Q: The target is a surface-adhesin protein E-like domain-containing protein from Pararobbsia: MRVFWKCVIPMVLVGVAGVAHATKWVRLSAAPDLSFSVDTDSVMKDEDGYINYLTLTTWKDPANPPGATAPVASAVTRYKMDCSRRQSMAIDAHYVGADGSPAGVHSFPPNAWTPVAPGTVVDAIYSKIC

The starting nanobody, numbered sequentially, is: QVQLQESGGGLVQAGGSLRLSCAASGRNSSLDTMGWFRQAPGKEREFVAAVESSSGRTYYADSVKGRFTISRDNAKNTVFLQMNSLKPEDTAVYYCAGIKAEGLARLIDVYPYWGKGTQVTVSS

Predicted structure:
């Protein structure tokens, strides 16, 4: 039985249905209380030359990230990577509670670039997509 | 559950120093990564520094490297930010944050626990 794990999270929104993409979550960091994954099928170059990709964060205990309207169990965040300058930034995030209901949305400001530090999870993403 | 309380903010002249503290409390309040973010008026919250408990690894934003030092007292579940050679550009609300994982220190969106912030003002 094929479960919609890749689409259960309302991002929905993977199923943001509108995207019509296959989803393949690859887990990059696994601690007992937090997992962090990248959707390797979401990787695409935008018109500005940046690589866009989706990440999934799942918290065992309720989280309260920026923009949350209720306790958050998981988030799908859209990122972009500047491969030439070795920087990434979040574009927006969609939050879901433990019961699957929406728990908020957050839009990150433009130009909030963060350097990709060696040996980090995002460095592993950089090496894979750049 | 996890509650973060910042202290040590205030007004200081350019070139001066401040030391921020952040204590984690509450049930299951042990954090694998603790760090600092800041938000200046009209600007976005940005990463400043973080420290991981098991690896001991520290991370710094380029704009503060060499001037700020992060340290941690694991027994007291407390992180400190020593800020030296302060500049007017360092004026911001400083937020303590934490994650129960390592390897994600610079990613603002993965931090589930946040303090209310403490104001730092550097006068010229």
């Amino acid at each position: 039985m094929r479960v919609f794990w890749k689409c259960v999270i309302p991002m929905v929104l993977v199923g943001v249905a509108g995207v019509a993409h296959a989803t393949k979550w690859v887990r990059l960091s696994a601690a007992p209380d937090l997992s962090f994954s990248v959707d390797t099928d979401s990787v695409m170059k935008d018109e500005d030359g940046y690589i866009n990709y989706l990440t999934l964060t799942t918290w065992k205990d309720p989280a309260n990230p920026p923009g949350a309207t209720a306790p958050v169990a998981s988030a799908v965040t859209r990122y972009k990577m500047d491969c030439s300058r070795r920087q990434s930034m979040a574009i927006d995030a969609h939050y879901v509670g433990a019961d699957g209901s929406p728990a908020g949305v957050h839009s990150f400001p433009p130009n909030a670039w963060t350097p990709v530090a060696p040996g980090t999870v995002v460095d592993a993403i950089y090496s894979k997509i750049c | 559950q996890v509650q973060l309380q910042e202290s040590g903010g205030g007004l200081v002249q350019a070139g001066g120093s401040l030391r921020l503290s952040c204590a984690a409390s509450g049930r299951n309040s042990s954090l694998d990564t603790m760090g600092w973010f800041r938000q200046a008026p009209g600007k976005e919250r940005e990463f400043v520094a973080a420290v991981e408990s098991s690896s001991g690894r520290t991370y710094y934003a380029d704009s503060v490297k060499g001037r700020f030092t992060i340290s941690r007292d694991n027994a007291k579940n407390t992180v400190f930010l020593q800020m030296n050679s302060l500049k007017p550009e360092d004026t911001a609300v400083y937020y303590c944050a934490g994650i129960k994982a390592e390897g994600l220190a610079r990613l603002i969106d993965v931090y589930p626990y946040w303090g209310k912030g403490t104001q730092v003002t550097v006068s010229s």

A: All structures and binding effects here, however believable, are computed rather than measured.

Q: What does R57H+A101I do? In the binder, CDR2's Arg57 grazes target Pro118 and Gly119, and CDR3's Ala101 rests against target Leu34.

A: The candidate ranks far lower than the start, with no reliable binding pose. Isoleucine may crowd Leu34, but the two mutations cannot be judged separately.

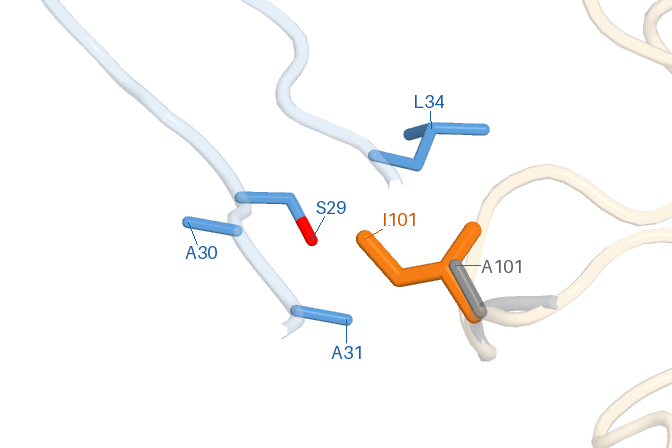
A101I near target Ala31 and Leu34, with the old side chain gray, the new one orange and target residues blue. These views use one predicted model apiece and draw its polar contacts as dashes; only those that persist from model to model count as bonds in the text.

Q: How about G103Y+I108G, both in CDR3? Gly103 forms a backbone hydrogen bond with target Val121, and Ile108 leans on target Phe108.

A: It comes out far behind in the prediction, and no convincing complex forms. Tyrosine may not fit where glycine brings the backbones together, or losing isoleucine may cost hydrophobic contact.

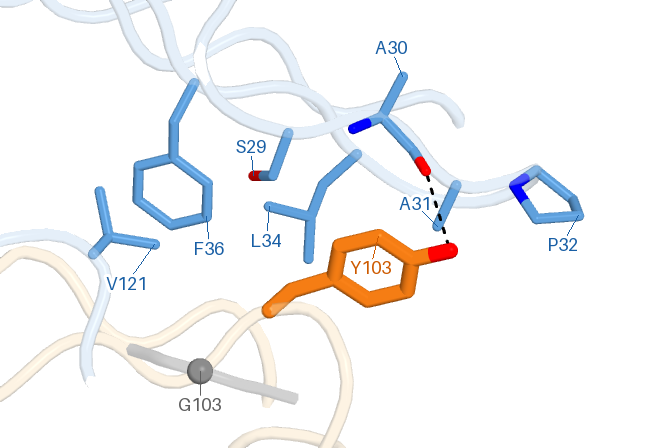
G103Y with target Leu34, Phe36 and Val121.

Q: And D109Q? CDR3's Asp109 hydrogen-bonds to target Thr77 and Tyr79, and presses against both and Phe108.

A: This ranks higher and becomes the incumbent. Gln109 only brushes those residues, along with target Trp59, Pro65 and Pro66. Binder Tyr113 gains contact with target Asp61, while Ile108 loses Phe108 and binder Pro112 loses its backbone bond to target Asn64. The contacts don't explain the gain; perhaps a neutral amide is easier to bury among aromatic rings than a charge.

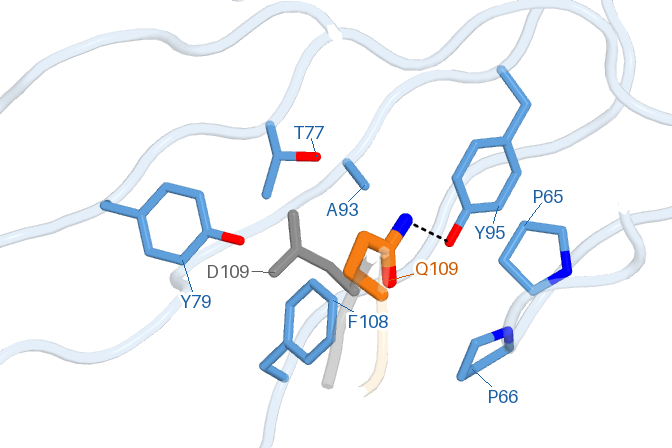
D109Q with target Thr77, Tyr79 and Phe108.

Q: With Gln109 carried forward, what about K100R+L107F? In CDR3, Lys100 forms a salt bridge with target Asp33, and Leu107 nestles against target Phe36 and Val122.

A: The prediction puts it far behind the incumbent, without a trustworthy pose. Arginine keeps the positive charge, so size or shape at either position is the likelier problem.

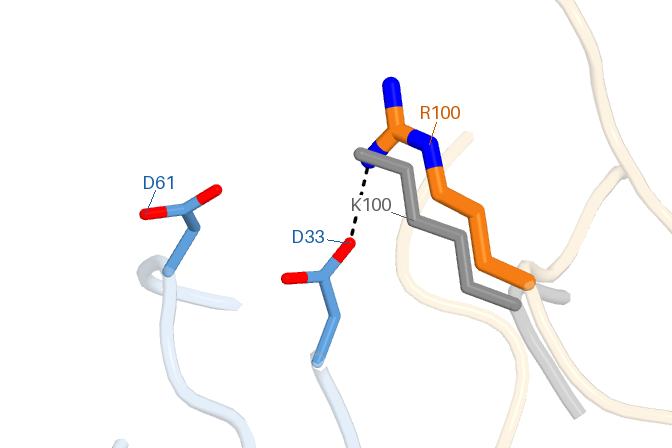
K100R with target Asp33 and Asp61.

Q: What if that leucine, beside Phe36 and Val122, becomes acidic through L107D?

A: The candidate ranks far lower. Asp107 merely skims Val122. Pro112 regains its bond to Asn64, but Gly103 loses its bond to Val121, and binder Tyr59 leaves target Ala117 and Thr120. A short, charged side chain probably suits this oily patch poorly, unsettling nearby contacts.

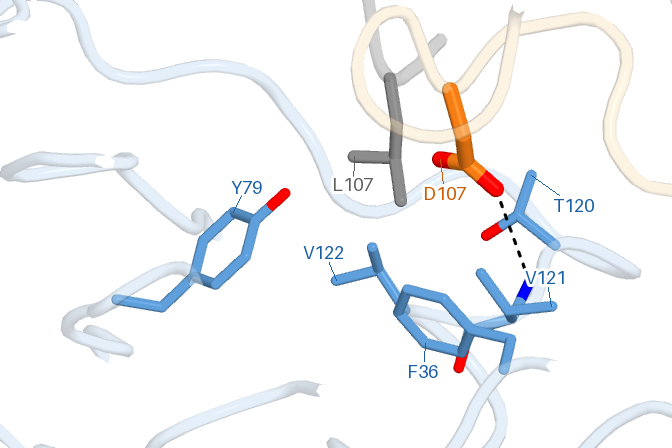
L107D with target Phe36, Tyr79 and Val122.

Q: How does G103N+Y113E fare? Gly103 bonds to the Val121 backbone, and CDR3's Tyr113 touches and hydrogen-bonds to target Asp61.

A: It falls far behind in the prediction, with no dependable placement. Glutamate could repel Asp61, and asparagine could crowd the glycine site; either might suffice.

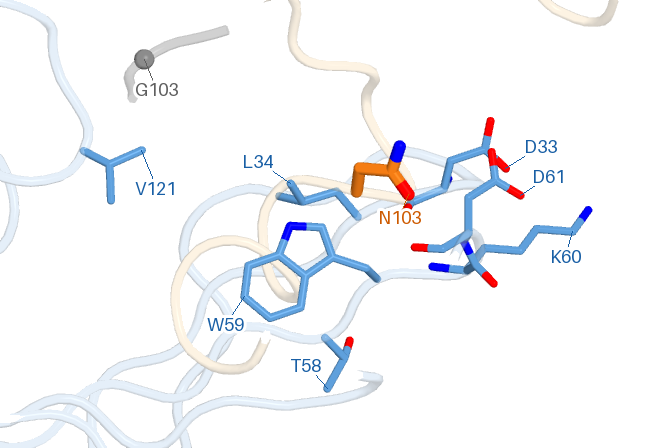
G103N, laid onto the earlier design's pose, with target Asp33, Leu34 and Val121.

Q: And L107A+P112S? Leu107 meets Phe36 and Val122, while CDR3's Pro112 lies against target Trp59 and Ala63.

A: This pair ranks far lower, and its pose is unresolved. Both mutations remove hydrophobic surface, and serine also gives up proline's rigidity, so there are several possible causes.

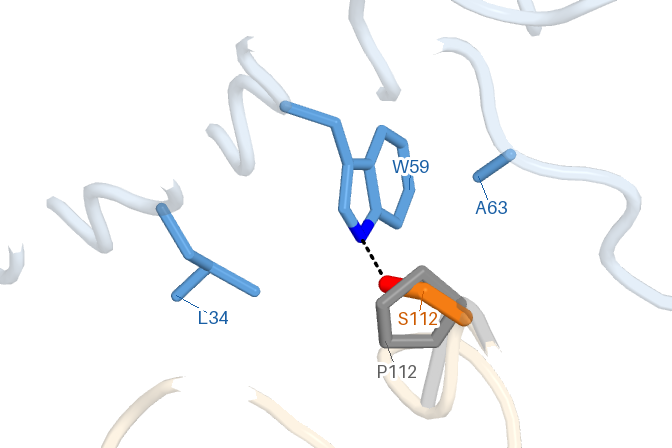
P112S with target Leu34, Trp59 and Ala63.

Q: What happens with I99V+K100Y? CDR3's Ile99 hardly reaches target Leu34, and Lys100 pairs with Asp33.

A: The candidate comes out far behind in the prediction, lacking a credible pose. Tyrosine cannot form the salt bridge, which is a plausible cause, though valine might also alter the loop's support.

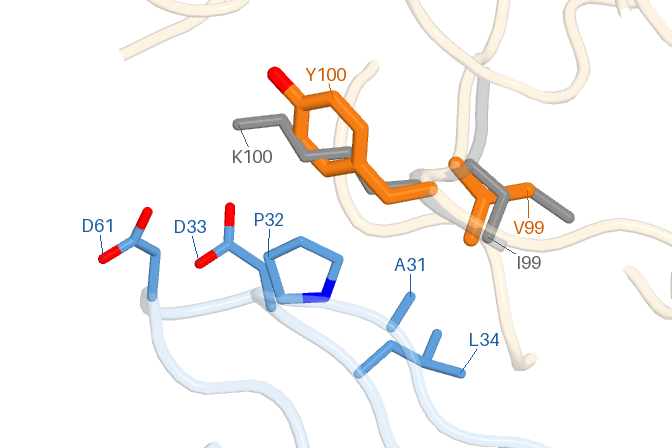
I99V+K100Y with target Asp33, Leu34 and Asp61.

Q: What about L104V? CDR3's Leu104 contacts both Phe36 and Val121 on the target.

A: It ranks far lower. Val104 keeps Val121 but loses Phe36, while binder Ala101 picks up Leu34. Valine is hydrophobic too, but apparently too short to span both partners.

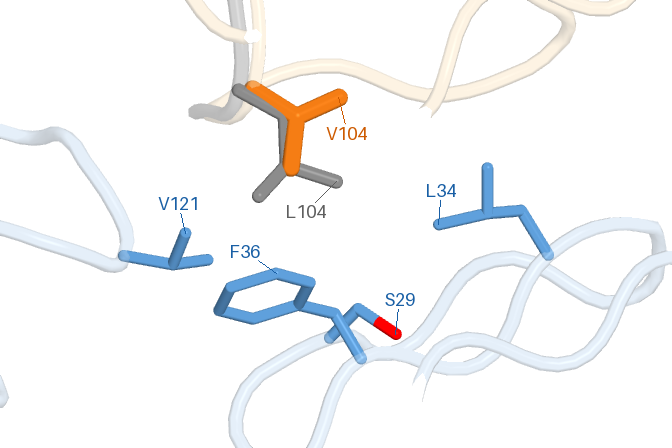
L104V with target Leu34, Phe36 and Val121.

Q: How does L107F do alone, replacing the leucine against Phe36 and Val122?

A: The prediction places it far behind, with no reliable pose. This mutation is therefore enough to upset the modelled complex without K100R. Hydrophobicity alone seems insufficient here, perhaps because a rigid ring does not fit leucine's space.

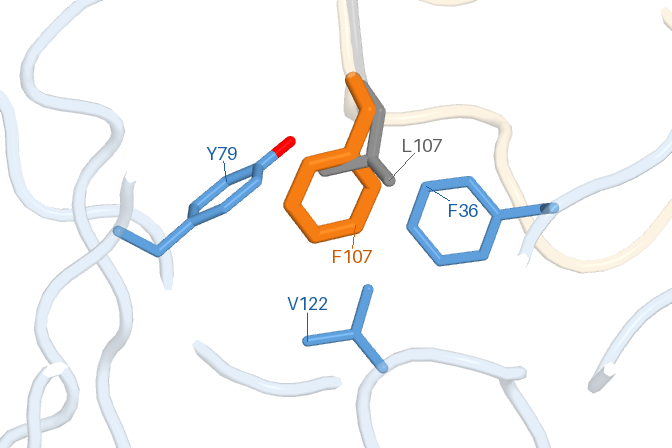
L107F with target Phe36, Tyr79 and Val122.

Q: And V110E? CDR3's Val110 sits against target Phe36 and Thr57, and its backbone hydrogen-bonds to Trp59.

A: That candidate ranks far lower. Glu110 still touches Phe36 and Thr57 and hydrogen-bonds to Thr57 and Tyr79, but the Trp59 bond disappears. Lys100 adds a salt bridge to Asp61, and Ala101 and Leu104 reach Leu34. These additions probably cannot repay the lost bond and the cost of burying a charge.

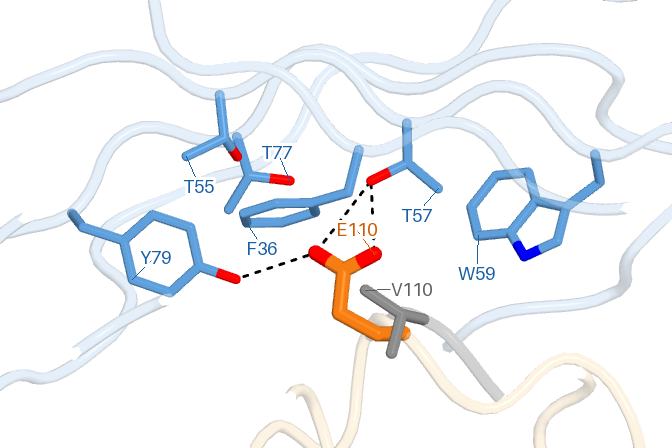
V110E with target Phe36, Thr57, Trp59 and Tyr79.

Q: What does G103N+P112L give? Gly103 makes the backbone bond to Val121, and Pro112 rests on Trp59 and Ala63.

A: It ends up far behind in the prediction, with no settled pose. Leucine stays hydrophobic but frees a backbone that proline restrains. Every replacement so far at either position has come with another mutation, so their individual effects remain uncertain.

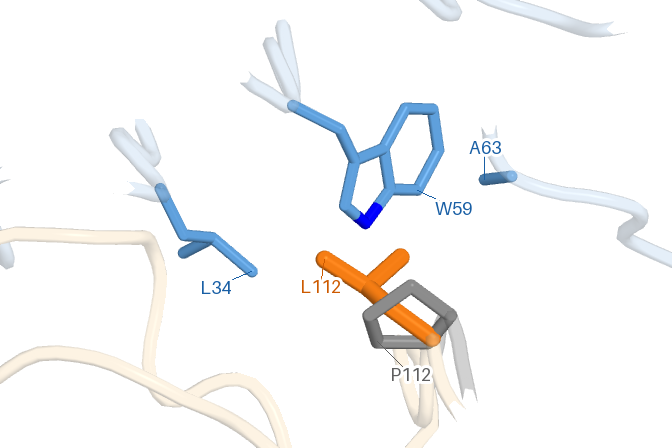
P112L, laid onto the earlier design's pose, with target Leu34, Trp59 and Ala63.

Q: How about L104W, at the leucine spanning Phe36 and Val121?

A: Tryptophan ranks far lower and yields no convincing complex. Taken with valine, it suggests a site sensitive to size, where a shorter side chain falls short and a much bulkier one cannot fit.

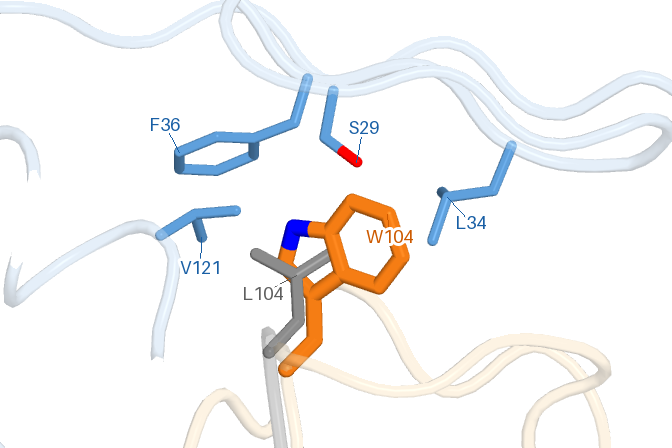
L104W with target Leu34, Phe36 and Val121.

Q: And S30R+R106Y? The binder's Ser30, in CDR1, has no consistent target contact, while CDR3's Arg106 lies along target Thr114 and Pro115.

A: The candidate comes out ahead in the prediction and is the new incumbent. Tyr106 keeps both contacts, and Arg30 likewise makes no lasting one. Gln109 now settles against Thr77, and Val110 trades Thr57 for Leu34. An aromatic ring may suit the proline surface better than arginine does, but neither mutation can be credited alone.

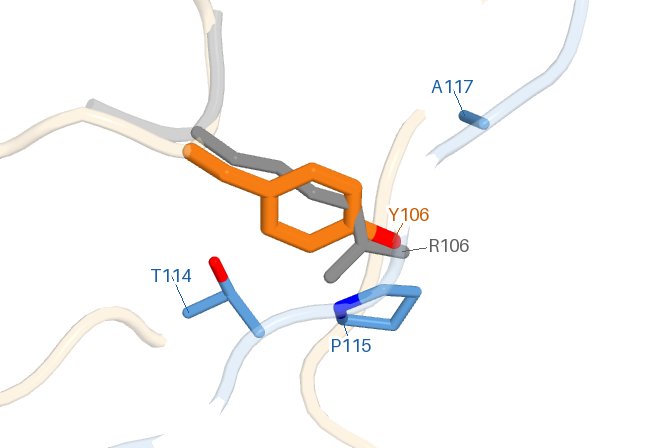
R106Y with target Thr114, Pro115 and Ala117.

Q: With both carried forward, what does L104K do? Leu104 still contacts Phe36 and Val121.

A: It ranks lower. Lys104 keeps both contacts, adds Leu34 and hydrogen-bonds to target Ser29, and Pro112 regains its Asn64 bond. However, Lys100 loses its Asp33 salt bridge, Tyr59 loses Thr120, and Tyr113 no longer rests against Asp61. Lysine's long carbon chain may partly mimic leucine, while accommodating its charged tip shifts the loop.

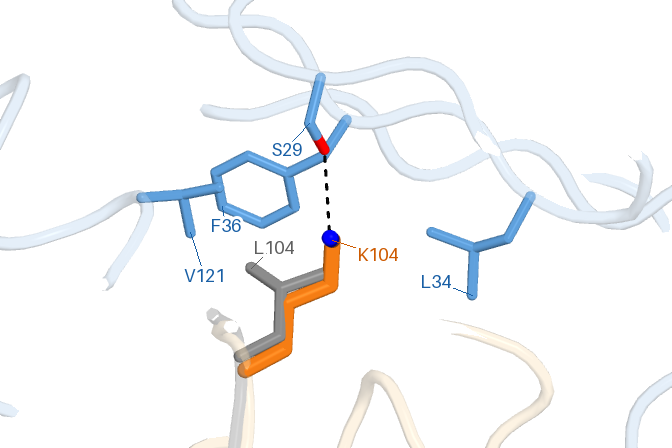
L104K with target Ser29, Leu34, Phe36 and Val121.

Q: What about L104V+I108L? Leu104 touches Phe36 and Val121, and Ile108 now lies against target Pro66 and Phe108.

A: In the prediction it lands far behind. Val104 touches Leu34 and Val121 but misses Phe36, and Leu108 keeps only Pro66. Ile99 gains Leu34, while Val110 shifts from Leu34 back to Thr57. Both mutated positions lose an aromatic partner, but L104V was already very costly alone, so I108L's share is unclear.

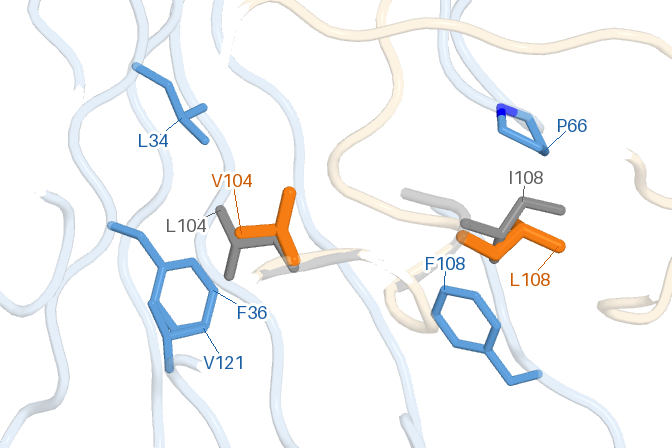
L104V+I108L with target Phe36, Pro66, Phe108 and Val121.

Q: Which design is best overall?

A: The one carrying S30R+R106Y+D109Q, which ranks far higher than the start and has a confidently predicted interface: QVQLQESGGGLVQAGGSLRLSCAASGRNSRLDTMGWFRQAPGKEREFVAAVESSSGRTYYADSVKGRFTISRDNAKNTVFLQMNSLKPEDTAVYYCAGIKAEGLAYLIQVYPYWGKGTQVTVSS

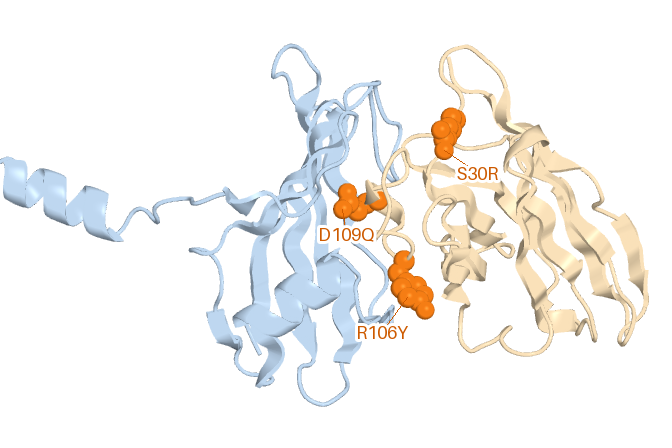
The final complex, with the target pale blue, the binder pale orange and side chains that differ from the start as orange spheres.

Q: What does this target want from a binder?

A: The predictions favor a closely fitted, largely hydrophobic CDR3 around target Phe36. That means leucine at binder 104 against Phe36 and Val121, leucine at 107 against Phe36, Tyr79 and Val122, and valine at 110 against Leu34 and Phe36, with its backbone bonded to Trp59. At 109 they prefer neutral glutamine to aspartate; in the final model it hydrogen-bonds to Tyr79 and touches Thr77 and Phe108.

Evidence from paired mutations, which is less certain, supports keeping binder Gly103 for the backbone bond to Val121, Ile108 against Pro66 and Phe108, and Pro112 against Trp59 and Ala63. It also supports Lys100 facing the acidic Asp33 and Asp61, Tyr113 bonded to Asp61, and Tyr106 on Thr114 and Pro115, introduced alongside Arg30. Outside CDR3, binder Arg57 and Tyr59 meet the target's loop from Ala117 to Thr120, and framework Glu44 touches target Pro109.

The predictions disfavor charges at binder 104, 107 and 110, bulky rings at 104 and 107, and a shorter side chain at 104. Extra hydrogen bonds do not appear to make up for a poor fit in this hydrophobic core.